The target is bacteriohemerythrin from Clostridia, a member of a family of iron-containing, oxygen-binding proteins. Its site is a largely helical surface, rich in charged side chains with a few tyrosines among them, and the binder is an antibody Fv.

Target sequence: MFEWKDEYSRNIKEIDDQHKNLLKIGSKLHEILKLKKHEDNYDEIMEILHELRDYTRYHFDCEEKLLEEHGYEDIYLHKFQHKFFLKKLENLELEDVDENQISVIMGLLVFVSDWIVEHILKTDGEYVEYLNSKGVY

Starting design: VH: QVQLKQSGPGLVQPSQSLSITCTVSGFDFTKILIHWVRQSPGKGLEWLGVISARGTTKYNTPFTSRLSINKDNSKSQVFFKMNSLQSNDTAIYYCARQGLYGGRYFMYWGQGTLVTVSA VL: DILLTQSPVILSVSPGERVSFSCRASQSVLTNLHWYQQRTNGSPRLLIKYVNALMDGIPSRFSGSGSGTDFTLSINSVESEDIADYYCQQGTQYPLTFGAGTKLELK

Here is the predicted structure of the unmutated complex.
């Protein structure tokens, strides 16, 4: 699930490297669930949640800048989808982590999985052909 | 306005302990992590450890036996203590804040405390 | 531990020239590479997070690029206020590590 696969490549090095970093964050969450689920992981979960929020915003800003610089006409729809993903993550930040550590981990894993399916495989694929035609790799 | 203000003695004799206090203002102290980094002529910038919002610590391996980081939320203070100092511990010691949204980079640094371990 | 190797040790340039600072990691840090400026007697100052994201208040003449193991900080037209030491730092894993720095000086 959180291993890089060649099919995830969107043929744009900067974007692919950012997606690999998101997968690494997902691997950290999976490790907690697999190896440490009977421990108090509050600090580690909070660090990962905050890192995921920070990195998701950074990545979306990079994509939007790249699409704006090259005149991608469907950028508004892309920005709206970005807002939707950030809202999902914000809702997880409202959870009481102390009372719900496993539930929060599962929610974060679902978020990363949804990002892979909806963002990497579907939405980003839509702009790749356009950007490659402009010489962006 | 976020500030990290350091205090503590600058001259230490060999084998003695170093204590530095980092006082944080302008931000919710209970929601940040405070890291300690030192800068020496021989080793440059060297990460020493971190204390989490809840007070849990992680130390760089060479320092685990002699480093202790604690905090007092009511005073917005972090206390850095290192034992058994030697001459190669002469450095500028910094506290640094890891930001609200969690990336492991440091937007805010203390002014630094020059610590000299006399020969 | 992830070793960050910065080169060169010293860059000597004239005002207005473009300069580049290199940072190489001993293993991939993906995009968790950050750049700091340190002026004489000052604390480190975060210039760029995540390879290429300029912090607020940092002049647009600064830019960053790279990924994985090879990273570059660039100043497209050096000004006298840019005289400082520059450090890279990885945030991928503990212990956090810094490069040894590159000193920028004017001829």
């Amino acid at each position: 699930m959180f291993e890089w696969k060649d099919e995830y490549s969107r043929n744009i090095k900067e974007i692919d490297d950012q997606h690999k970093n998101l997968l690494k964050i997902g691997s950290k969450l999976h490790e907690i669930l697999k190896l440490k689920k009977h421990e108090d992981n509050y600090d580690e979960i909070m660090e990962i949640l905050h890192e995921l929020r920070d990195y998701t915003r950074y990545h979306f800003d990079c994509e939007e800048k790249l699409l704006e610089e090259h005149g991608y006409e469907d950028i508004y729809l892309h920005k709206f989808q970005h807002k939707f993903f950030l809202k999902k993550l914000e809702n997880l930040e409202l959870e009481d982590v102390d009372e719900n550590q496993i539930s929060v981990i599962m929610g974060l894993l679902v978020f990363v999985s949804d990002w892979i399916v909806e963002h990497i495989l579907k939405t980003d694929g839509e702009y790749v052909e356009y950007l490659n035609s402009k010489g962006v790799y | 306005q976020v500030q990290l203000k350091q205090s503590g003695p600058g001259l230490v004799q060999p084998s003695q302990s170093l204590s530095i206090t980092c006082t944080v203002s302008g931000f919710d102290f209970t929601k940040i992590l405070i890291h300690w980094v030192r800068q020496s002529p021989g080793k440059g910038l060297e990460w020493l450890g971190v204390i989490s919002a809840r007070g849990t610590t992680k130390y760089n391996t060479p320092f685990t036996s002699r480093l202790s980081i604690n905090k007092d939320n009511s005073k917005s203070q972090v206390f850095f203590k290192m034992n058994s100092l030697q001459s190669n511990d002469t450095a500028i010691y910094y506290c640094a804040r890891q930001g609200l949204y969690g990336g492991r980079y440091f937007m805010y640094w203390g002014q630094g405390t020059l610590v000299t371990v006399s020969a | 531990d992830i070793l960050l190797t910065q080169s060169p040790v010293i860059l000597s340039v004239s005002p207005g020239e473009r300069v580049s600072f290199s940072c190489r990691a001993s293993q991939s840090v993906l995009t968790n590479l950050h750049w700091y400026q340190q002026r004489t007697n000052g604390s480190p100052r975060l210039l760029i997070k995540y390879v290429n994201a300029l912090m607020d208040g940092i002049p647009s003449r600064f830019s960053g690029s790279g990924s994985g193991t090879d990273f570059t900080l660039s100043i497209n037209s050096v000004e006298s206020e840019d005289i400082a030491d520059y450090y890279c730092q990885q945030g991928t894993q503990y212990p956090l590590t810094f490069g040894a720095g590159t000193k920028l000086e004017l001829k």

The structures here are computed rather than measured, so every effect on binding is a prediction. Numbering runs sequentially along each chain. Binder residues carry the label VH or VL, and unlabelled residues belong to the target. Each variant is built on and compared with the current lead, initially the starting design.

## VL 29 and 30

If VL valine 29 and VL leucine 30 were both changed to isoleucine, would binding suffer?

No, predicted binding improves, and this becomes the current lead. VL Ile29 grazes Asn21, where valine has no steady contact, while VL Ile30 rests against Lys20, Asn21 and Lys24 just as leucine does. Packing is lost between VL Thr31 and Asp17 and between VL Thr92 and Lys24, so the contacts do not readily explain the gain.

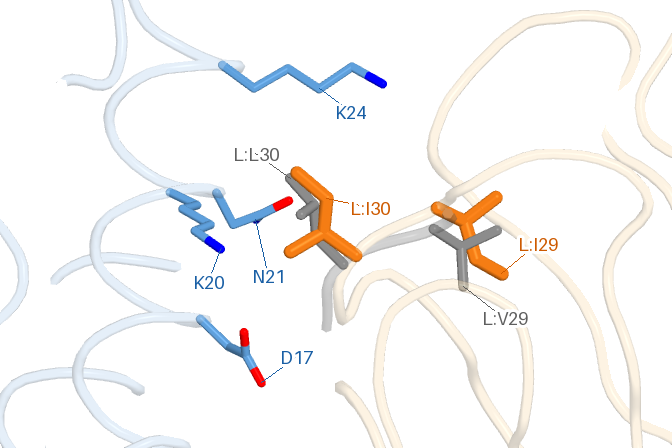
VL valine 29 and VL leucine 30 to isoleucine near Asp17, Lys20, Asn21 and Lys24, with old side chains gray, new ones orange and target residues blue. Only one of the repeated predictions is pictured each time, with dashes for its possible hydrogen bonds; the text goes by what most predictions agree on, which may be fewer bonds.

## VL 52, 92 and 94

Does changing VL asparagine 52 to leucine, VL threonine 92 to tyrosine and VL tyrosine 94 to histidine disrupt association?

Yes, modelled association is severely disrupted, and no reliable pose emerges. In the current lead, VL Asn52 hydrogen-bonds to Glu14 and Tyr58, VL Thr92 has a backbone hydrogen bond with Lys28, and VL Tyr94 bonds to Glu47. Leucine's side chain cannot hydrogen-bond, which may contribute.

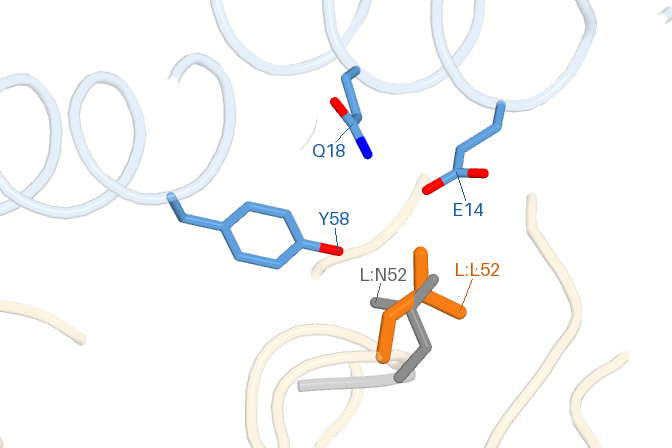
VL asparagine 52 to leucine, with Glu14, Gln18 and Tyr58.

## VH 102 and VL 31

Is changing VH glycine 102 to lysine and VL threonine 31 to methionine likely to harm binding?

Yes, it is predicted to be very harmful, leaving the binder's placement uncertain. VH Gly102 lies lightly against Glu51 and Asp54, where lysine might suit the charge but lack room. Methionine also removes the hydroxyl of VL Thr31, which hydrogen-bonds to Tyr55.

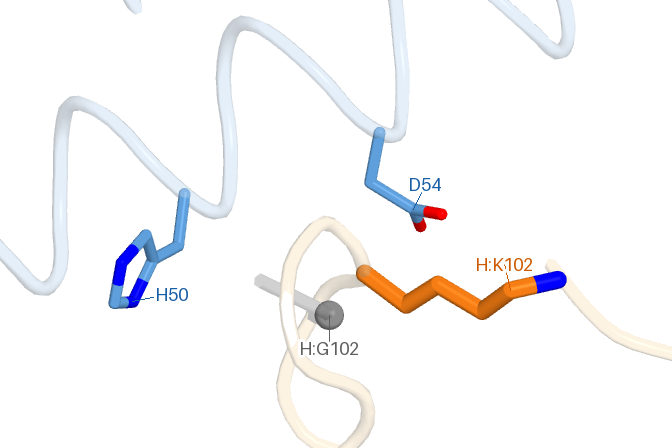
VH glycine 102 to lysine, with His50 and Asp54.

## VH 105 and VL 53

Would binding suffer on changing VH tyrosine 105 to histidine and VL alanine 53 to tryptophan?

Yes, computed binding suffers greatly, with no dependable pose. VH Tyr105 lies against Asp54 and hydrogen-bonds to it, a reach that histidine may lack. VL Ala53 sits against Tyr58, where tryptophan could be too bulky.

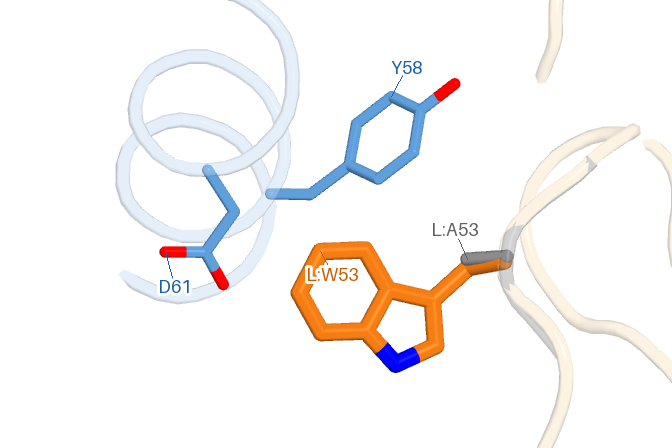
VL alanine 53 to tryptophan, overlaid on the earlier pose with Tyr58 and Asp61.

## VH 98 and VL 92

Does changing VH glutamine 98 to lysine and VL threonine 92 to serine disrupt association?

No, predicted association is promoted, and both mutations enter the current lead. VH 98 trades a faint contact with Glu47 for one with His50, and VL Ser92 keeps the backbone hydrogen bond with Lys28. VH Leu100 loses its backbone bond with His50 and VH Arg104 its salt bridge to Glu51, leaving the improvement unexplained.

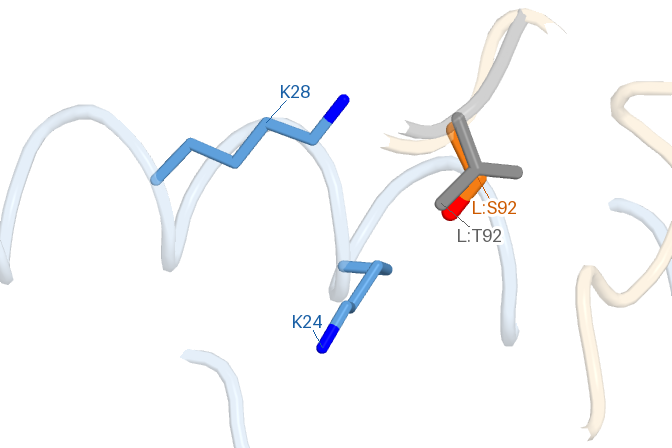
VL threonine 92 to serine, with Lys24 and Lys28.

## VL 31 and 50

Is changing VL threonine 31 to serine and VL tyrosine 50 to histidine likely to be harmful?

Yes, expected binding falls sharply, and the pose is unresolved. VL Tyr50 nestles against Asp54, Tyr55 and Tyr58, with a hydrogen bond to Asp54 and a backbone one with Tyr58. Histidine may fill that space poorly, while serine could in principle keep the bond from VL 31 to Tyr55.

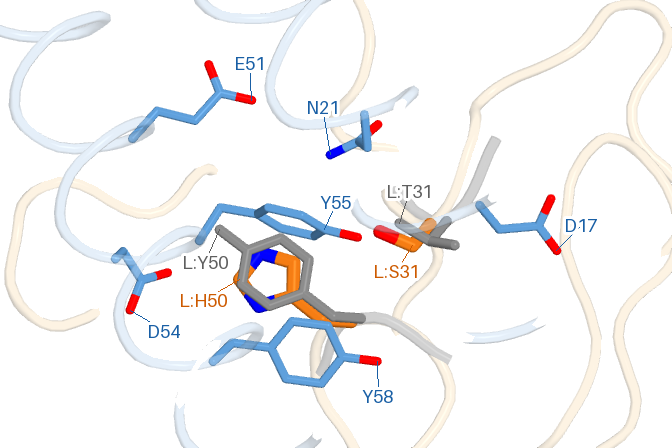
VL tyrosine 50 to histidine and VL threonine 31 to serine, overlaid on the earlier pose with Asn21, Asp54, Tyr55 and Tyr58.

## VH 98 and VL 50

If VH lysine 98 were changed to asparagine and VL tyrosine 50 to leucine, would binding suffer?

Yes, modelled binding suffers badly, and no trustworthy complex forms. VH Lys98 only brushes His50, so its replacement gives up little contact. The likelier cost is at VL 50, where leucine offers neither an aromatic ring for Tyr55 and Tyr58 nor a hydroxyl for Asp54.

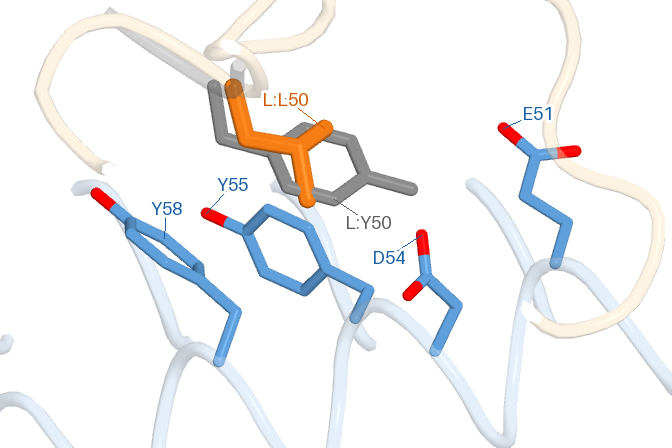
VL tyrosine 50 to leucine, overlaid on the earlier pose with Asp54, Tyr55 and Tyr58.

## VH 52 and 102, VL 52

Does changing VH serine 52 to lysine, VH glycine 102 to tyrosine and VL asparagine 52 to valine disrupt association?

Yes, the predicted disruption is large, and the binder cannot be placed reliably. The hydrogen bonds from VH Ser52 to Asp43 and from VL Asn52 to Glu14 and Tyr58 are at stake. Tyrosine at VH 102 may also crowd His50, Glu51 and Asp54, which glycine just skims.

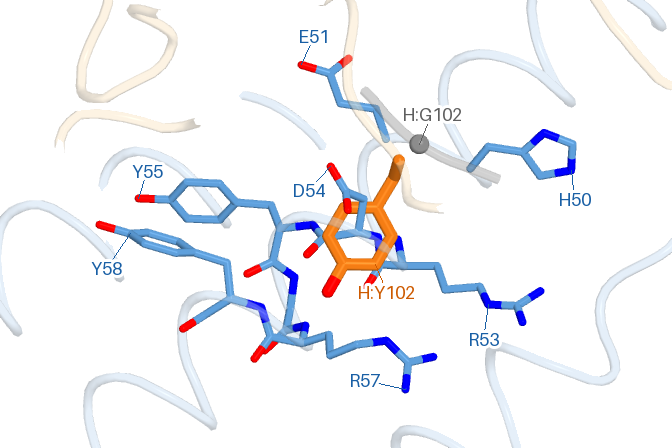
VH glycine 102 to tyrosine, overlaid on the earlier pose with His50, Glu51, Asp54 and their neighbours.

## VH 54 and 103, VL 50

Is harm likely from changing VH arginine 54 to asparagine, VH glycine 103 to tyrosine and VL tyrosine 50 to phenylalanine?

Yes, computed binding is far worse, without a credible pose. In the current lead, VH Arg54 pairs with Asp40 and leans on Tyr42 and Asp43, while VH Gly103 has a backbone hydrogen bond to Asp54. Phenylalanine keeps the VL 50 ring but drops its hydroxyl, so any of these mutations could matter.

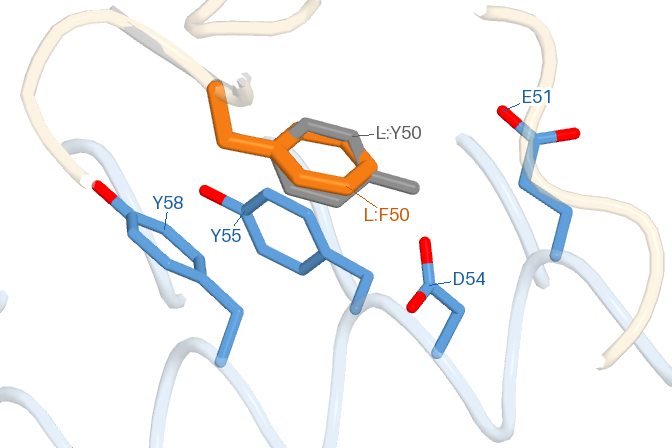
VL tyrosine 50 to phenylalanine, overlaid on the earlier pose with Asp54, Tyr55 and Tyr58.

## VH 52, 98 and 101

Would binding suffer on changing VH serine 52 to tyrosine, VH lysine 98 to asparagine and VH tyrosine 101 to glutamate?

No, predicted binding improves, and this variant becomes the current lead. Where serine contacts only Asp43, VH Tyr52 spreads across Asp43, Glu44 and Glu47, moving the hydrogen bond to Glu47. VH Glu101 exchanges packing against His50 and Arg53 for salt bridges to Arg53 and Arg57 and contact with Asp54. VH Asn98 loses lysine's light touch on His50.

Nearby, VH Leu33 meets Glu47, and VH Arg54 and VH Gly55 gain backbone hydrogen bonds with Asp43. Links from VH Arg54 to Asp40, VH Gly103 to Asp54 and VL Asn32 to Glu51 disappear. Broader packing and matched charges plausibly outweigh these losses, though no single mutation can take the credit.

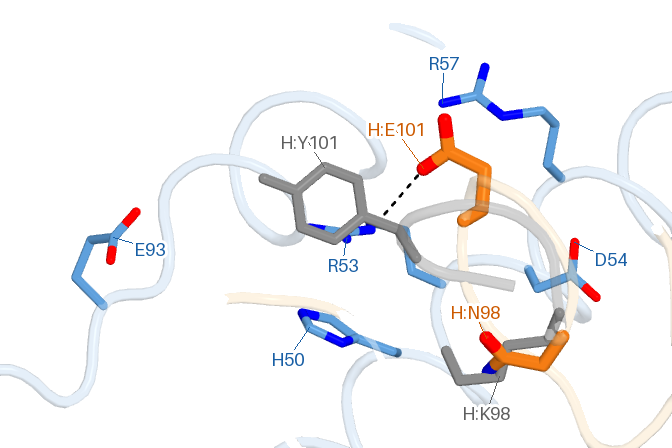
VH tyrosine 101 to glutamate and VH lysine 98 to asparagine, with His50, Arg53, Asp54 and Arg57.

## VH 52, VL 30 and 49

Does changing VH tyrosine 52 to arginine, VL isoleucine 30 to asparagine and VL lysine 49 to arginine disrupt association?

No, modelled association is essentially unaffected, and the current lead stays. VH Arg52 still covers Asp43 and Glu44 and forms a salt bridge to Glu47. That may offset losses: VL Asn30 keeps Asn21 but releases Asp17 and Lys20, and VL Arg49 gives up the Asp54 salt bridge and merely grazes Tyr58.

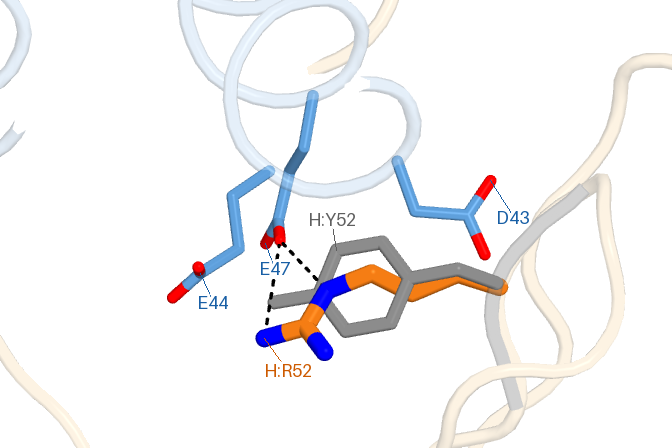
VH tyrosine 52 to arginine, with Asp43, Glu44 and Glu47.

## VL 32, 50 and 94

Is changing VL asparagine 32 to phenylalanine, VL tyrosine 50 to arginine and VL tyrosine 94 to threonine likely to harm binding?

Yes, the expected harm is severe, and no convincing pose remains. The original residues hydrogen-bond to Asn21, Asp54 and Glu47, respectively. Arginine complements Asp54 in charge but may be a poor substitute for a ring fitted against Tyr55 and Tyr58.

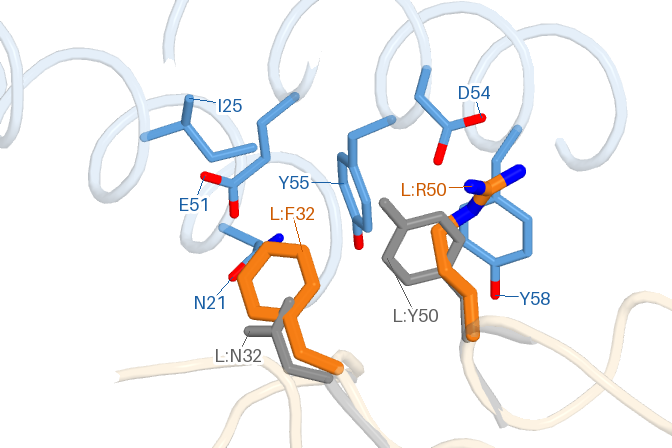
VL tyrosine 50 to arginine and VL asparagine 32 to phenylalanine, overlaid on the earlier pose with Asn21, Asp54, Tyr55 and Tyr58.

## VH 33 and 54, VL 32

If VH leucine 33 and VH arginine 54 were changed to phenylalanine, and VL asparagine 32 to glutamate, would binding suffer?

Yes, predicted binding drops steeply, and the pose is uncertain. VH Leu33 contacts Glu47, VH Arg54 lies along Tyr42 and Asp43 while pairing with Asp98, and VL Asn32 bonds to Asn21. Removing a positive charge and adding a negative one probably suits this largely acidic surface poorly.

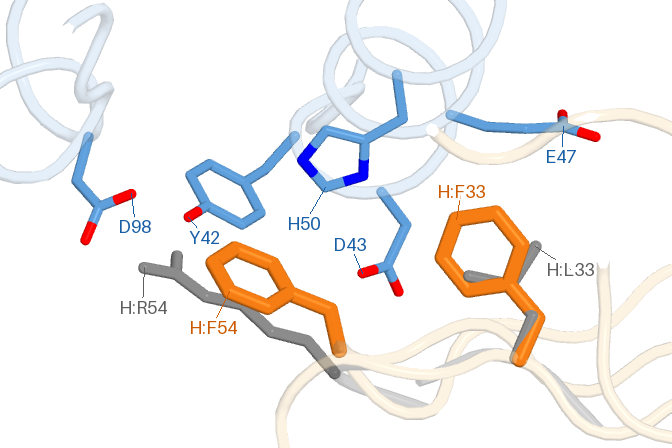
VH arginine 54 and VH leucine 33 to phenylalanine, overlaid on the earlier pose with Tyr42, Asp43, Glu47 and Asp98.

## VL 53 and 94

Does changing VL alanine 53 to serine and VL tyrosine 94 to tryptophan disrupt association?

No, computed association is about the same, and neither mutation is kept. VL Ser53 fits against Tyr58 as alanine does. VL Trp94 only brushes Glu47, which loses its hydrogen bonds from VL 94 and VH Tyr52. New packing of VH Arg104 against Lys28 and Glu51 may compensate.

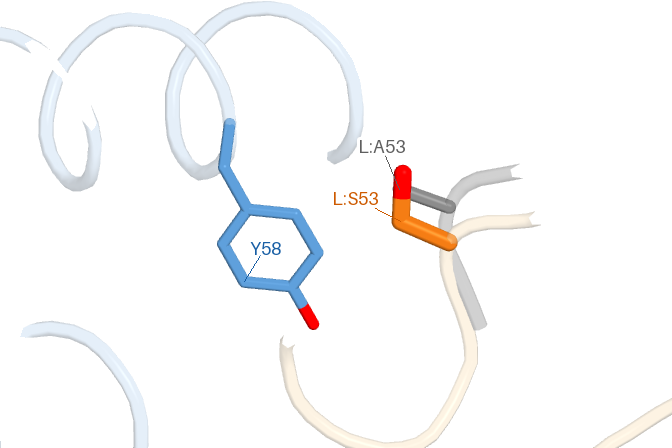
VL alanine 53 to serine, with Tyr58.

## VH 52 and VL 50

Is changing VH tyrosine 52 to threonine and VL tyrosine 50 to serine likely to be harmful?

Yes, it is predicted to be very harmful, with no settled pose. Both replacements retain a hydroxyl, but they are probably too short to cover Asp43, Glu44 and Glu47 from VH, or Asp54, Tyr55 and Tyr58 from VL, as the rings do.

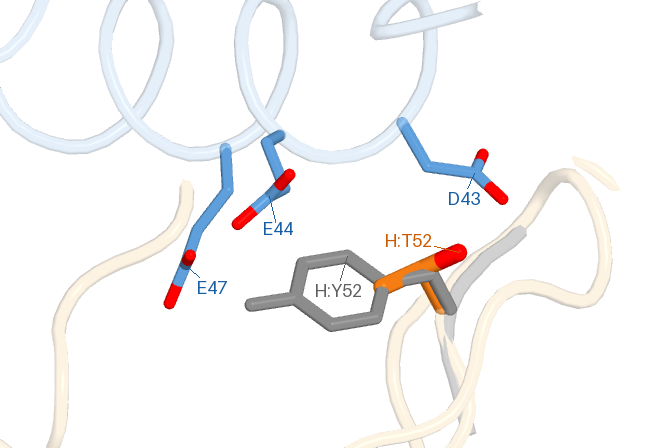
VH tyrosine 52 to threonine, overlaid on the earlier pose with Asp43, Glu44 and Glu47.

## VH 54, 56 and 102

Would binding suffer on changing VH arginine 54 to tyrosine, VH threonine 56 to isoleucine and VH glycine 102 to aspartate?

Yes, modelled binding suffers greatly, and the binder adopts a different pose. VH Tyr54 now meets Gln81, Glu118 and Lys122, VH Ile56 meets Leu121 and Lys122, and VH Asp102 meets Phe111. Losing the Asp98 salt bridge and the threonine's bond to Asp43, while placing an acid near Asp54, may disfavor the original site.

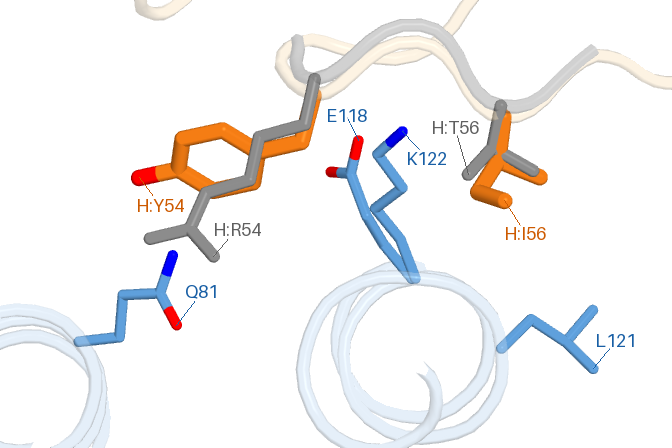
VH arginine 54 to tyrosine and VH threonine 56 to isoleucine near Gln81, Glu118, Leu121 and Lys122, with the old binder overlaid on the new pose.

## VH 102 and VL 50

Does changing VH glycine 102 to serine and VL tyrosine 50 to methionine disrupt association?

Yes, predicted association is strongly disrupted, and the pose shifts. VH 102 moves from skimming His50 and Asp54 to pressing on Met46 and Glu47. VL Met50 still touches Asp54 and Tyr55 but loses Tyr58 and the hydrogen bonds. VH Gly55 and VH Thr56 lose backbone bonds with Asp43, and new contacts, including VH Arg54 with Asp40, apparently fail to compensate.

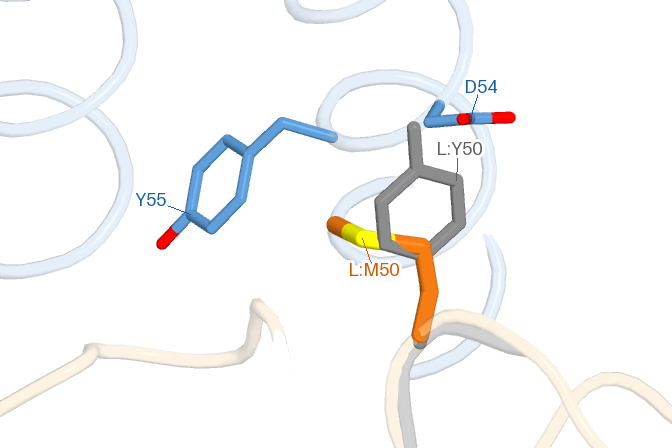
VL tyrosine 50 to methionine near Asp54 and Tyr55, with the old binder overlaid on the new pose.

## What does this target want?

The best design is the variant made at VH 52, 98 and 101, with a confidently modelled interface and far better predicted binding than the start. Its accumulated mutations give VH Tyr52, VH Asn98, VH Glu101, VL Ile29, VL Ile30 and VL Ser92.

Final design: VH: QVQLKQSGPGLVQPSQSLSITCTVSGFDFTKILIHWVRQSPGKGLEWLGVIYARGTTKYNTPFTSRLSINKDNSKSQVFFKMNSLQSNDTAIYYCARNGLEGGRYFMYWGQGTLVTVSA VL: DILLTQSPVILSVSPGERVSFSCRASQSIITNLHWYQQRTNGSPRLLIKYVNALMDGIPSRFSGSGSGTDFTLSINSVESEDIADYYCQQGSQYPLTFGAGTKLELK

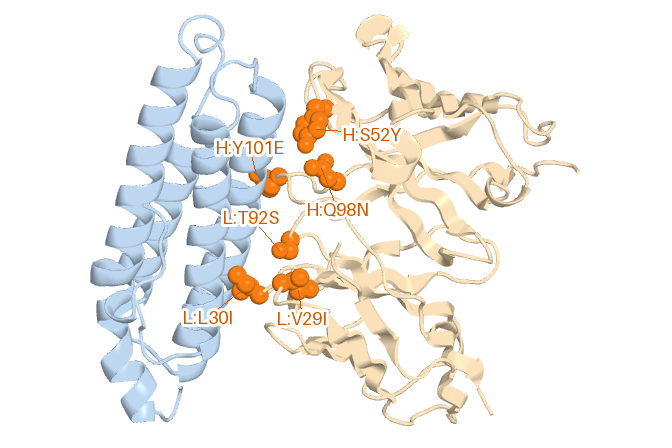
The final complex, with the target pale blue, the binder pale orange and side chains that differ from the start as orange spheres.

At the centre, the predictions favor VL Tyr50 against Asp54, Tyr55 and Tyr58, with VH Tyr105 also bonding to Asp54. Around it they favor matched charges: VH Glu101 for Arg53 and Arg57, VH Arg54 for Asp98, and VH Arg104 for Glu47 and Glu51. The acidic patch of Asp43, Glu44 and Glu47 suits a long hydrogen-bond donor, tyrosine or arginine, at VH 52, supported by VH Thr56. Compact polar residues at VL 31, 32 and 52 serve Tyr55, Asn21 and Tyr58, and VL 53 accepts small alanine or serine.

The predictions argue against bulk at VL 53 and against replacing VL Tyr50, VL Asn52, VH Arg54 or VH Gly102. Every variant that does so fares far worse, although each carries other mutations, so the importance of any one position remains an inference.